# Designing a minibinder for a DegT/DnrJ/EryC1/StrS family aminotransferase

Target, a DegT/DnrJ/EryC1/StrS family aminotransferase from Pseudomonadota: AYGLPLRRALARGDRVGAAGDDFDDAIPLHRVGRWRQAVGVRALERLPAWLAESEARARNRIALLHDQVPALQVLQDSPAVPGARGTWPTLLVLMPDAASRETALRALWGAGLGVSLPFVHALPDYPRYARCIAREADEDWPNARDFARRVIAVSNSPWLPDAGFARVCDTLR

Starting binder: MFYELILEVLREMVEDAFREGDGSGRIEQLREKLAEVLDEDLSEEERREIIYRIFREGEEILQ

In silico complex, binder last:
């Protein structure tokens, strides 16, 4: 969902911060039809193997990123939380600053290498959500804002071949 | 990503439906669109556009 609005904004030449990614105030509820339920049941049967393959691919791609672009930080499972394991739909990469993040995003998107953002803004910076967030005096959320400014989501798709991921690493250097 | 898993499952179910004699034009059209998504010449972004269309168009088939 977030990737498509961002792609449309970037195709128009807009800045990353102009992408519309907040939800409407009212979200209609829909039942899940029988065919879609059947798809879900079959997908669930495959999910354990899918997750194992995704984790293995993520570990290989993270290792390549660390080898080829050692200055970047890639978010990984915390060793302080026993048993926590990521599911790795994407790889979250922190760029050195906001400008380098925007450059990387445009370059990866332009090359067709499957990039997006997990979020466009920190939650307090969406006007729609700001009033729902409890505030204390002088609270500023600097870590959330820094993360939102510098993060990109890099592909862990099995449909992006290893040569394509090598190009991702080349692009991020 | 999860949509690759969902599309692989959907392809198998569409193939099963076709094999069991459901030769409707909609099933065949969906088979063709799913095959397009695996075209090696597509960029990742072009593939995402086709995937989005499959889910939107498929609502009429997936009731």
């Amino acid at each position: 969902a977030y990737g498509l609005p961002l792609r449309r904004a970037l195709a128009r030449g807009d800045r990353v911060g102009a992408a519309g990614d907040d939800f409407d105030d009212a979200i209609p509820l829909h039942r899940v039809g029988r065919w879609r339920q059947a798809v879900g049941v079959r997908a669930l049967e495959r999910l354990p193997a899918w997750l194992a393959e995704s984790e293995a691919r993520a570990r290989n791609r993270i290792a390549l990123l660390h080898d080829q672009v050692p200055a970047l930080q890639v978010l990984q499972d915390s060793p302080a939380v026993p048993g926590a394991r990521g599911t790795w739909p994407t790889l979250l990469v922190l760029m050195p600053d906001a400008a380098s993040r925007e450059t990387a995003l445009r370059a990866l998107w332009g090359a067709g290498l499957g990039v997006s953002l997990p979020f466009v803004h920190a939650l307090p910076d969406y006007p729609r959500y700001a009033r729902c967030i409890a505030r204390e005096a002088d609270e500023d959320w600097p870590n959330a804002r820094d993360f939102a400014r510098r993060v990109i989501a890099v592909s862990n798709s099995p449909w992006l071949p290893d040569a394509g991921f090598a190009r991702v690493c080349d692009t991020l250097r | 990503m999860f949509y690759e898993l969902i599309l692989e499952v959907l392809r198998e179910m569409v193939e099963d439906a076709f094999r069991e004699g459901d030769g409707s034009g909609r099933i065949e059209q969906l088979r063709e669109k799913l095959a397009e998504v695996l075209d090696e010449d597509l960029s990742e972004e072009e593939r995402r556009e086709i995937i989005y269309r499959i889910f939107r168009e498929g609502e009429e088939i997936l009731q």

All structures and binding outcomes described here were computed, not measured.

Round 1. Asp16→Glu left the prediction essentially unchanged. Both acids, on the binder's first helix, formed a salt bridge with the target's Arg42, so the extra methylene seemed to matter little. The starting binder remained the parent sequence.

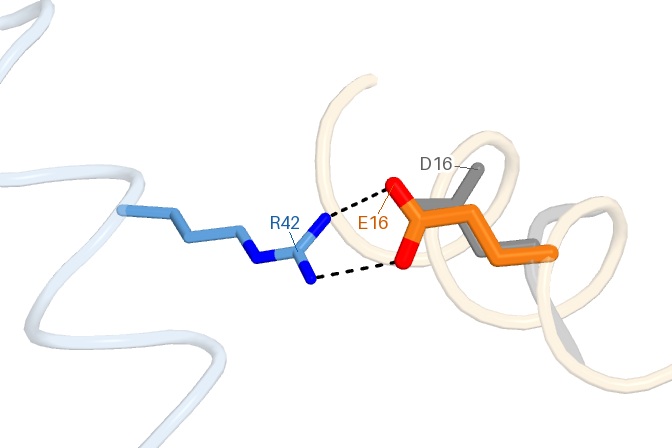
Asp16→Glu beside the target's Arg42, with the old side chain in gray, the new one in orange and target residues in blue. Throughout, dashed lines are the polar contacts of just the one model drawn; the discussion ignores those that don't recur across predictions.

Round 2. Leu62→Met also came out level with the parent sequence and was not kept. At the end of the binder's third helix, either hydrophobic side chain rested against the target's Trp35.

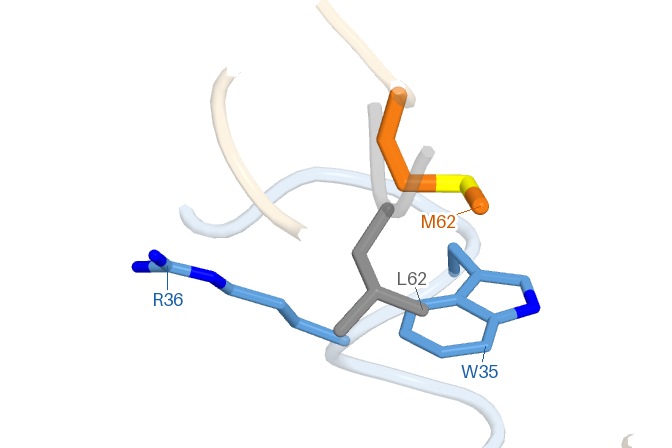
Leu62→Met, shown with the target's Trp35 and Arg36.

Round 3. Glu12→Arg + Ser43→Pro was strongly disfavored by the calculation, and the binder could not be placed reliably. Glu12 had formed a salt bridge with the target's Arg46, while Ser43, in a binder loop, had touched the target's Gly112. Setting one arginine against another was a plausible cause, though the proline may also have contributed.

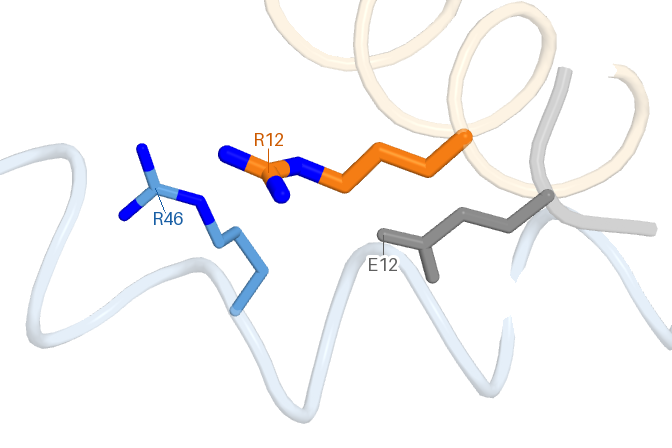
Glu12→Arg next to the target's Arg46.

Round 4. Glu8→Ala + Glu44→Asp came out behind in the prediction. Glu44, at the start of the third helix, had made a backbone-to-backbone hydrogen bond with the target's Gly112 and lain against Leu113 and Gly114; the shorter aspartate only grazed Gly114 and Ser155. Alanine gave up the faint contacts of Glu8. The larger visible loss was at position 44, but neither substitution was tested alone.

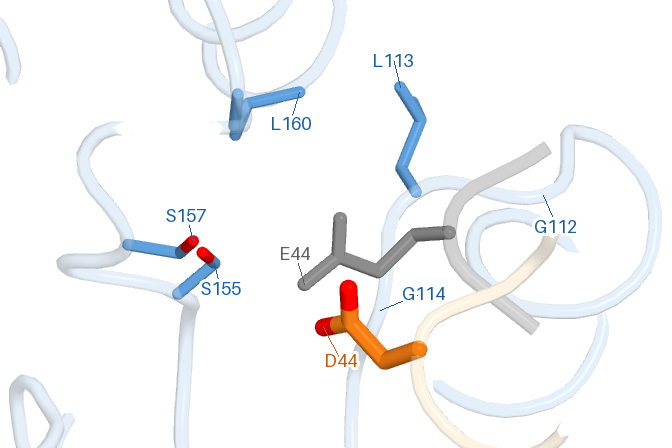
Glu44→Asp with the target's Gly112, Leu113, Gly114 and Ser155.

Round 5. For Glu4→Arg + Leu10→Ile, the predicted effect was neutral. Arg4 kept the glutamate's contacts with the target's Pro158 and Trp159 but lost Trp50 and a hydrogen bond to Ser157. Ile10, like leucine, met the target's Trp35. A new salt bridge from the binder's Glu12 to the target's Arg42 may have offset the losses. The parent sequence stood.

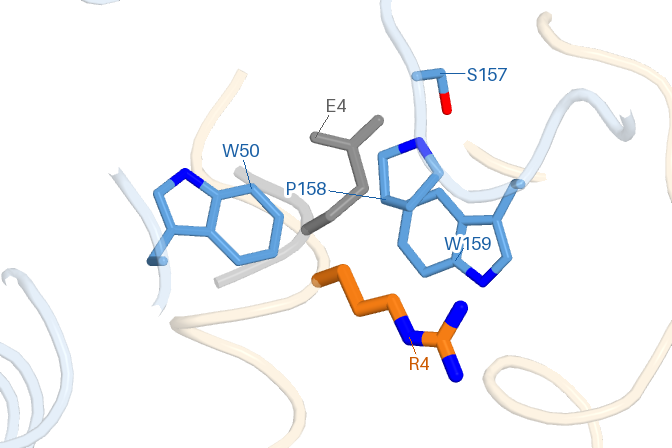
Glu4→Arg among the target's Trp50, Ser157, Pro158 and Trp159.

Round 6. Glu8→Arg + Glu45→Pro + Phe55→Met + Glu59→Asp was neither favored nor disfavored, and was not kept. Arg8 reached the target's Trp50 and Glu53, and Met55 settled against its Arg36 and Val39. Asp59 retained the salt bridge to the target's Arg36 and added hydrogen bonds to the backbone of Trp35 and Arg36. Pro45, however, lost the glutamate's contacts with the target's Arg7 and Trp109, so gains and losses may have cancelled.

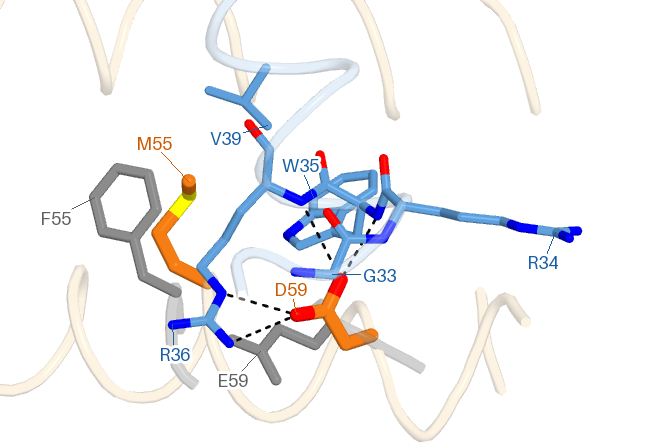
Glu59→Asp and Phe55→Met near the target's Trp35, Arg36 and Val39, with the old binder laid onto the new pose.

Round 7. The calculation disfavored Glu4→Leu + Leu5→Phe, and no dependable binding arrangement emerged. Glu4 had lain against the target's Trp50, Pro158 and Trp159, and Leu5 against its Ala43, Arg46 and Trp50. A rigid ring may have been too bulky for the space leucine filled, although the two substitutions could not be separated.

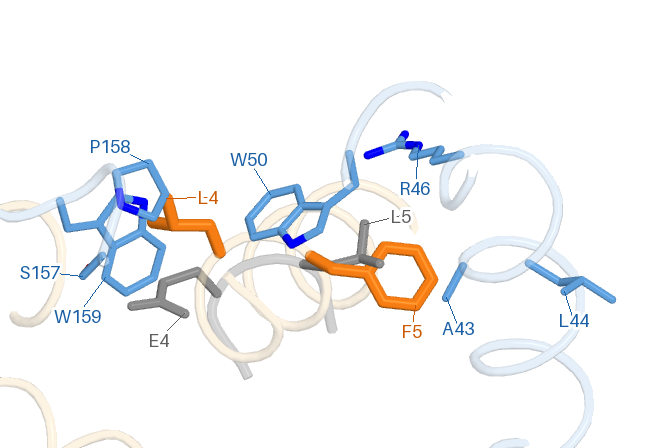
Leu5→Phe and Glu4→Leu near the target's Ala43, Arg46, Trp50 and Trp159, with the variant laid onto the earlier design's pose.

Round 8. Met1→Asn + Glu44→Leu + Arg48→Thr + Leu62→Met had a negative predicted effect, and the binder's position became uncertain. In the parent sequence, Met1 had touched the target's Pro89, Glu44 its Gly112 to Gly114 stretch, and Arg48 its Gly114. Since Leu62→Met had been neutral alone, suspicion fell on the other three substitutions.

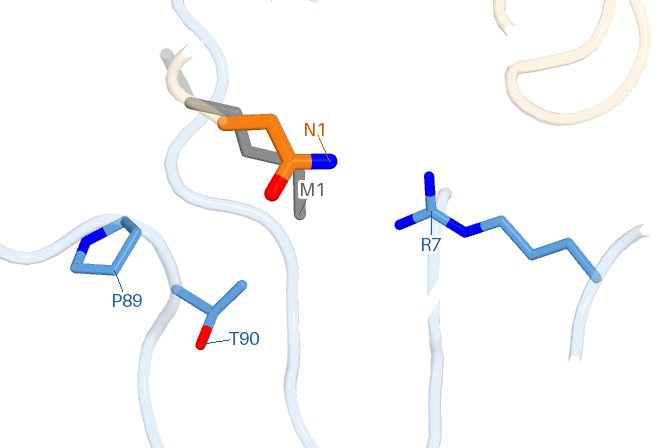
Met1→Asn with the target's Arg7, Pro89 and Thr90.

Round 9. Glu45→Ile + Glu59→Arg finished about even with the parent sequence and was set aside. Ile45 stayed against the target's Trp109 and exchanged Arg7 for Gly112. Arg59 still lay along the target's Arg36, without the salt bridge. That ion pair therefore appeared dispensable, at least in this combination.

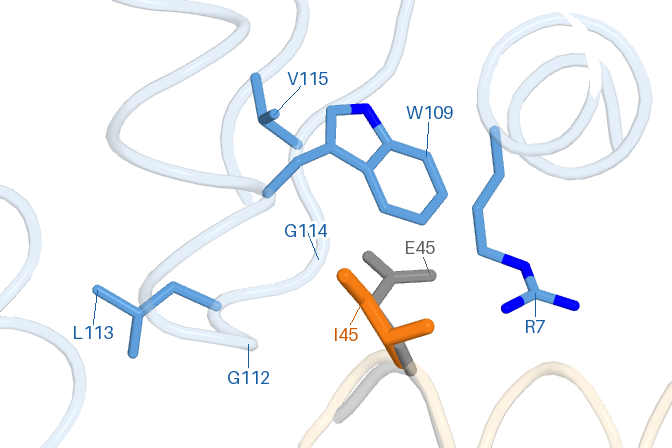
Glu45→Ile near the target's Arg7, Trp109 and Gly112.

Round 10. Glu4→Pro came out ahead in the prediction. Proline lost the hydrogen bond to the target's Ser157 but kept the contacts with Trp50, Pro158 and Trp159. The binder's Tyr3 now reached the target's Trp159 and its Glu12 paired with Arg42, while a few first-helix contacts dropped away. Proline is well tolerated in the first turn of a helix and stacks well on aromatic rings, which may explain the gain. This variant became the parent sequence.

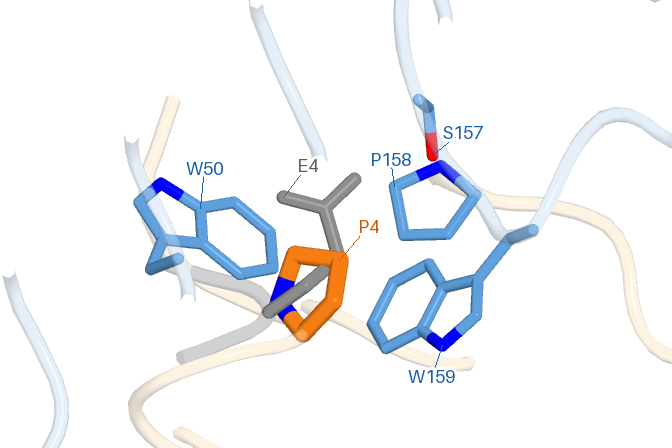
Glu4→Pro among the target's Trp50, Ser157, Pro158 and Trp159.

Round 11. The predicted effect of Glu12→Gln was negative. The glutamate had formed salt bridges with the target's Arg42 and Arg46, whereas glutamine, similar in size but uncharged, only brushed Arg42. The binder's Glu8 picked up a salt bridge to Arg46, evidently without making up the loss. Together with round 3, this suggested that position 12 needed its negative charge.

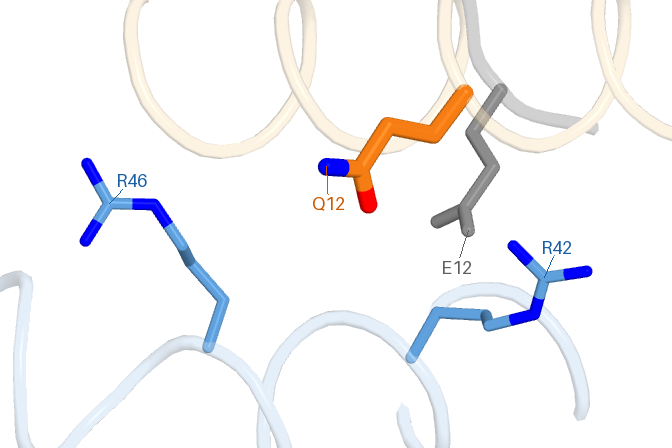
Glu12→Gln with the target's Arg42 and Arg46.

Round 12. Leu7→Lys + Glu8→Pro + Met13→Leu + Arg26→Glu fell far behind in the prediction, with no trustworthy placement on the target. Met13 had nestled among the target's Trp35, Ala38, Val39 and Arg42, while the other three positions had made little or no contact. Proline at position 8, beyond the first turn, could have broken the helix's hydrogen bonding, but no substitution was isolated.

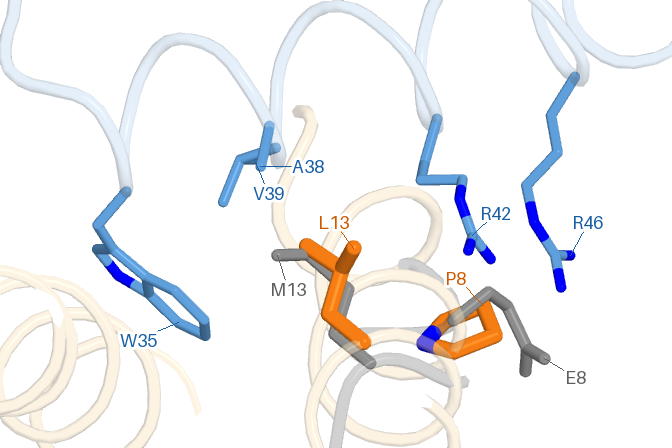
Met13→Leu and Glu8→Pro with the target's Trp35, Ala38, Val39, Arg42 and Arg46.

Round 13. Glu59→Leu was disfavored by the calculation. Leucine still touched the target's Arg36 but lost the salt bridge and the contact with Trp35; farther off, the binder's Glu12 lost its pairing with Arg42. Because arginine had been tolerated here in round 9, charge alone was an incomplete explanation. The position may simply have suited a polar side chain.

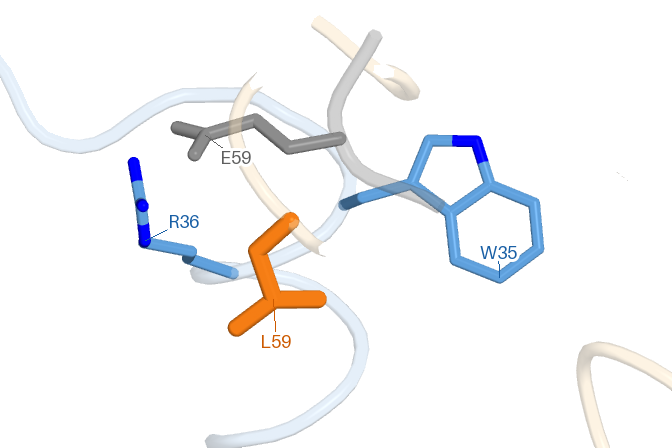
Glu59→Leu beside the target's Trp35 and Arg36.

Round 14. Pro4→Val + Leu10→Ile + Asp16→Glu + Arg56→Lys had a large negative predicted effect. The local contacts did not explain it: Val4 met the same target residues as proline, Ile10 added Val39 to Trp35, Glu16 still paired with Arg42, and Lys56 escaped a like-charge approach to Arg36. Elsewhere, the binder's Glu44 lost its hold on the target's Ser157 and Trp159. The substitutions at 10 and 16 had appeared in neutral rounds, making the loss of proline a reasonable but unproven suspect.

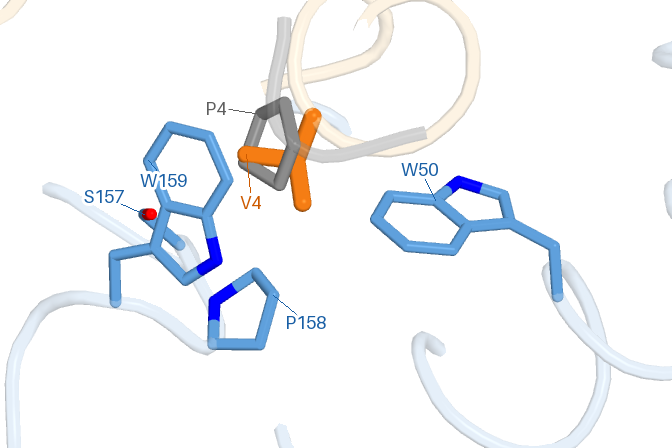
Pro4→Val among the target's Trp50, Ser157, Pro158 and Trp159.

Round 15. The calculation favored Leu62→Phe + Gln63→Asn. At the binder's C-terminus, phenylalanine took over leucine's contact with the target's Trp35, offering a broader aromatic face. Asn63 hydrogen-bonded to the backbone of Trp35, a residue that glutamine had only skimmed. Either or both may have secured this end of the helix, and both entered the parent sequence.

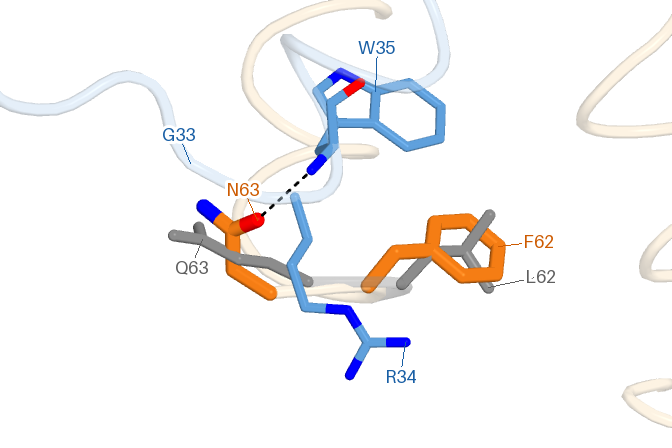
Gln63→Asn and Leu62→Phe with the target's Gly33, Arg34 and Trp35.

Round 16. With Glu44→Ile, the design came out behind in the prediction. In this parent sequence, Glu44 hydrogen-bonded to the target's Ser157 and lay against Trp159; isoleucine did neither and made only slight contact with Gly114. Variants carrying aspartate or leucine here had also fallen behind, suggesting that both the reach and the polar tip of glutamate mattered.

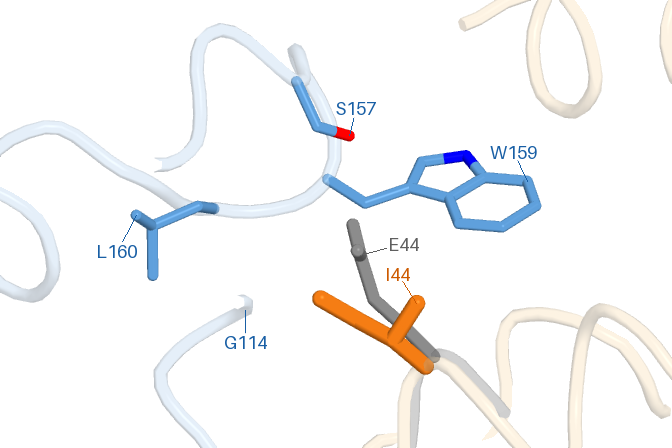
Glu44→Ile near the target's Gly114, Ser157 and Trp159.

Round 17. For Arg11→Lys + Met13→Leu + Phe55→Val + Glu59→Asp, the predicted effect was positive. Position 11 stayed clear of the target, and Leu13 occupied the same patch as methionine, arguing against it as the cause in round 12. The smaller Val55 kept a backbone hydrogen bond to the target's Trp35 and contact with Arg36, but gave up Val39. Asp59 preserved the salt bridge to Arg36. Elsewhere, the binder's Leu7 closed on the target's Trp159, and its Arg56 no longer sat near the like-charged Arg36. No single substitution could be credited, and all four joined the parent sequence.

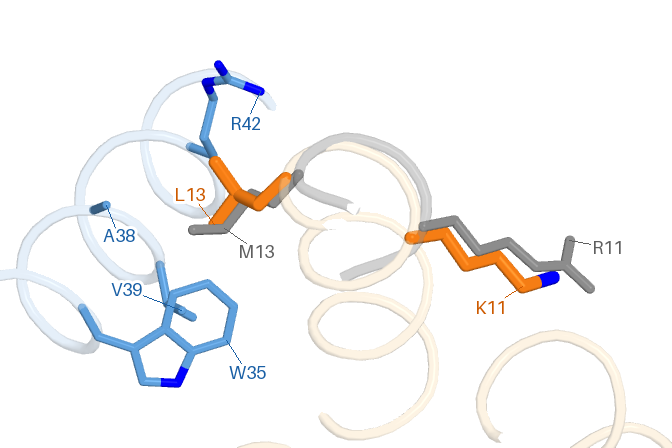
Met13→Leu and Arg11→Lys with the target's Trp35, Ala38, Val39 and Arg42.

Round 18. Leu38→Ala + Val55→Glu was disfavored by the calculation. Leu38, in a binder loop, had covered part of the target's Trp159, which alanine no longer reached. Glu55 kept the backbone hydrogen bond to the target's Trp35 but lost contact with Arg36 and formed no salt bridge to it. Lost nonpolar contact at either position could have been responsible.

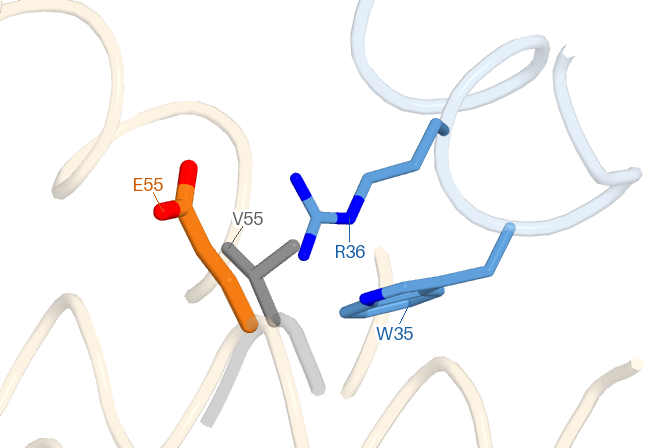
Val55→Glu beside the target's Trp35 and Arg36.

The best design was the parent sequence from round 17, which came out far ahead of the starting binder in the prediction and had a confidently modelled interface. It carried Glu4→Pro + Arg11→Lys + Met13→Leu + Phe55→Val + Glu59→Asp + Leu62→Phe + Gln63→Asn.

Final binder: MFYPLILEVLKELVEDAFREGDGSGRIEQLREKLAEVLDEDLSEEERREIIYRIVREGDEIFN

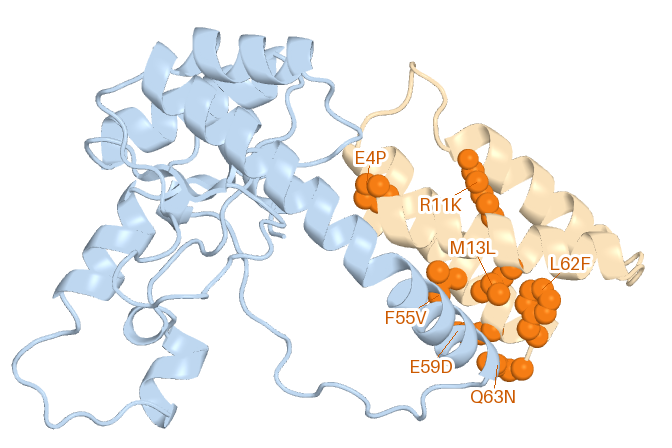
The whole final complex, with the target in pale blue, the binder in pale orange and the side chains that differ from the start as orange spheres.

The predictions favored a binder that covered the target's tryptophans with largely nonpolar groups. Binder Pro4 lay against Trp50 and Trp159, with Phe2 and Leu5 also on Trp50, and Tyr3, Leu7, Leu38 and Ile51 on Trp159. The target's Trp35 was covered by binder Leu10, Leu13 and Phe62, while Asn63 hydrogen-bonded to its backbone.

They also favored acids facing the target's arginines, with the clearest evidence for binder Glu12 at Arg42 and Arg46. Either acid served at binder position 16, opposite Arg42. Position 59, beside Arg36, appeared to want a polar residue, and position 44, near Trp159, did best as glutamate.

The calculation disfavored removing the charge at binder position 12 or placing a branched hydrophobic side chain at 44 or 59. On weaker evidence, from combined substitutions, it also argued against replacing Pro4, putting proline in the middle of the first helix, enlarging Leu5, shrinking Leu38 or making position 55 acidic.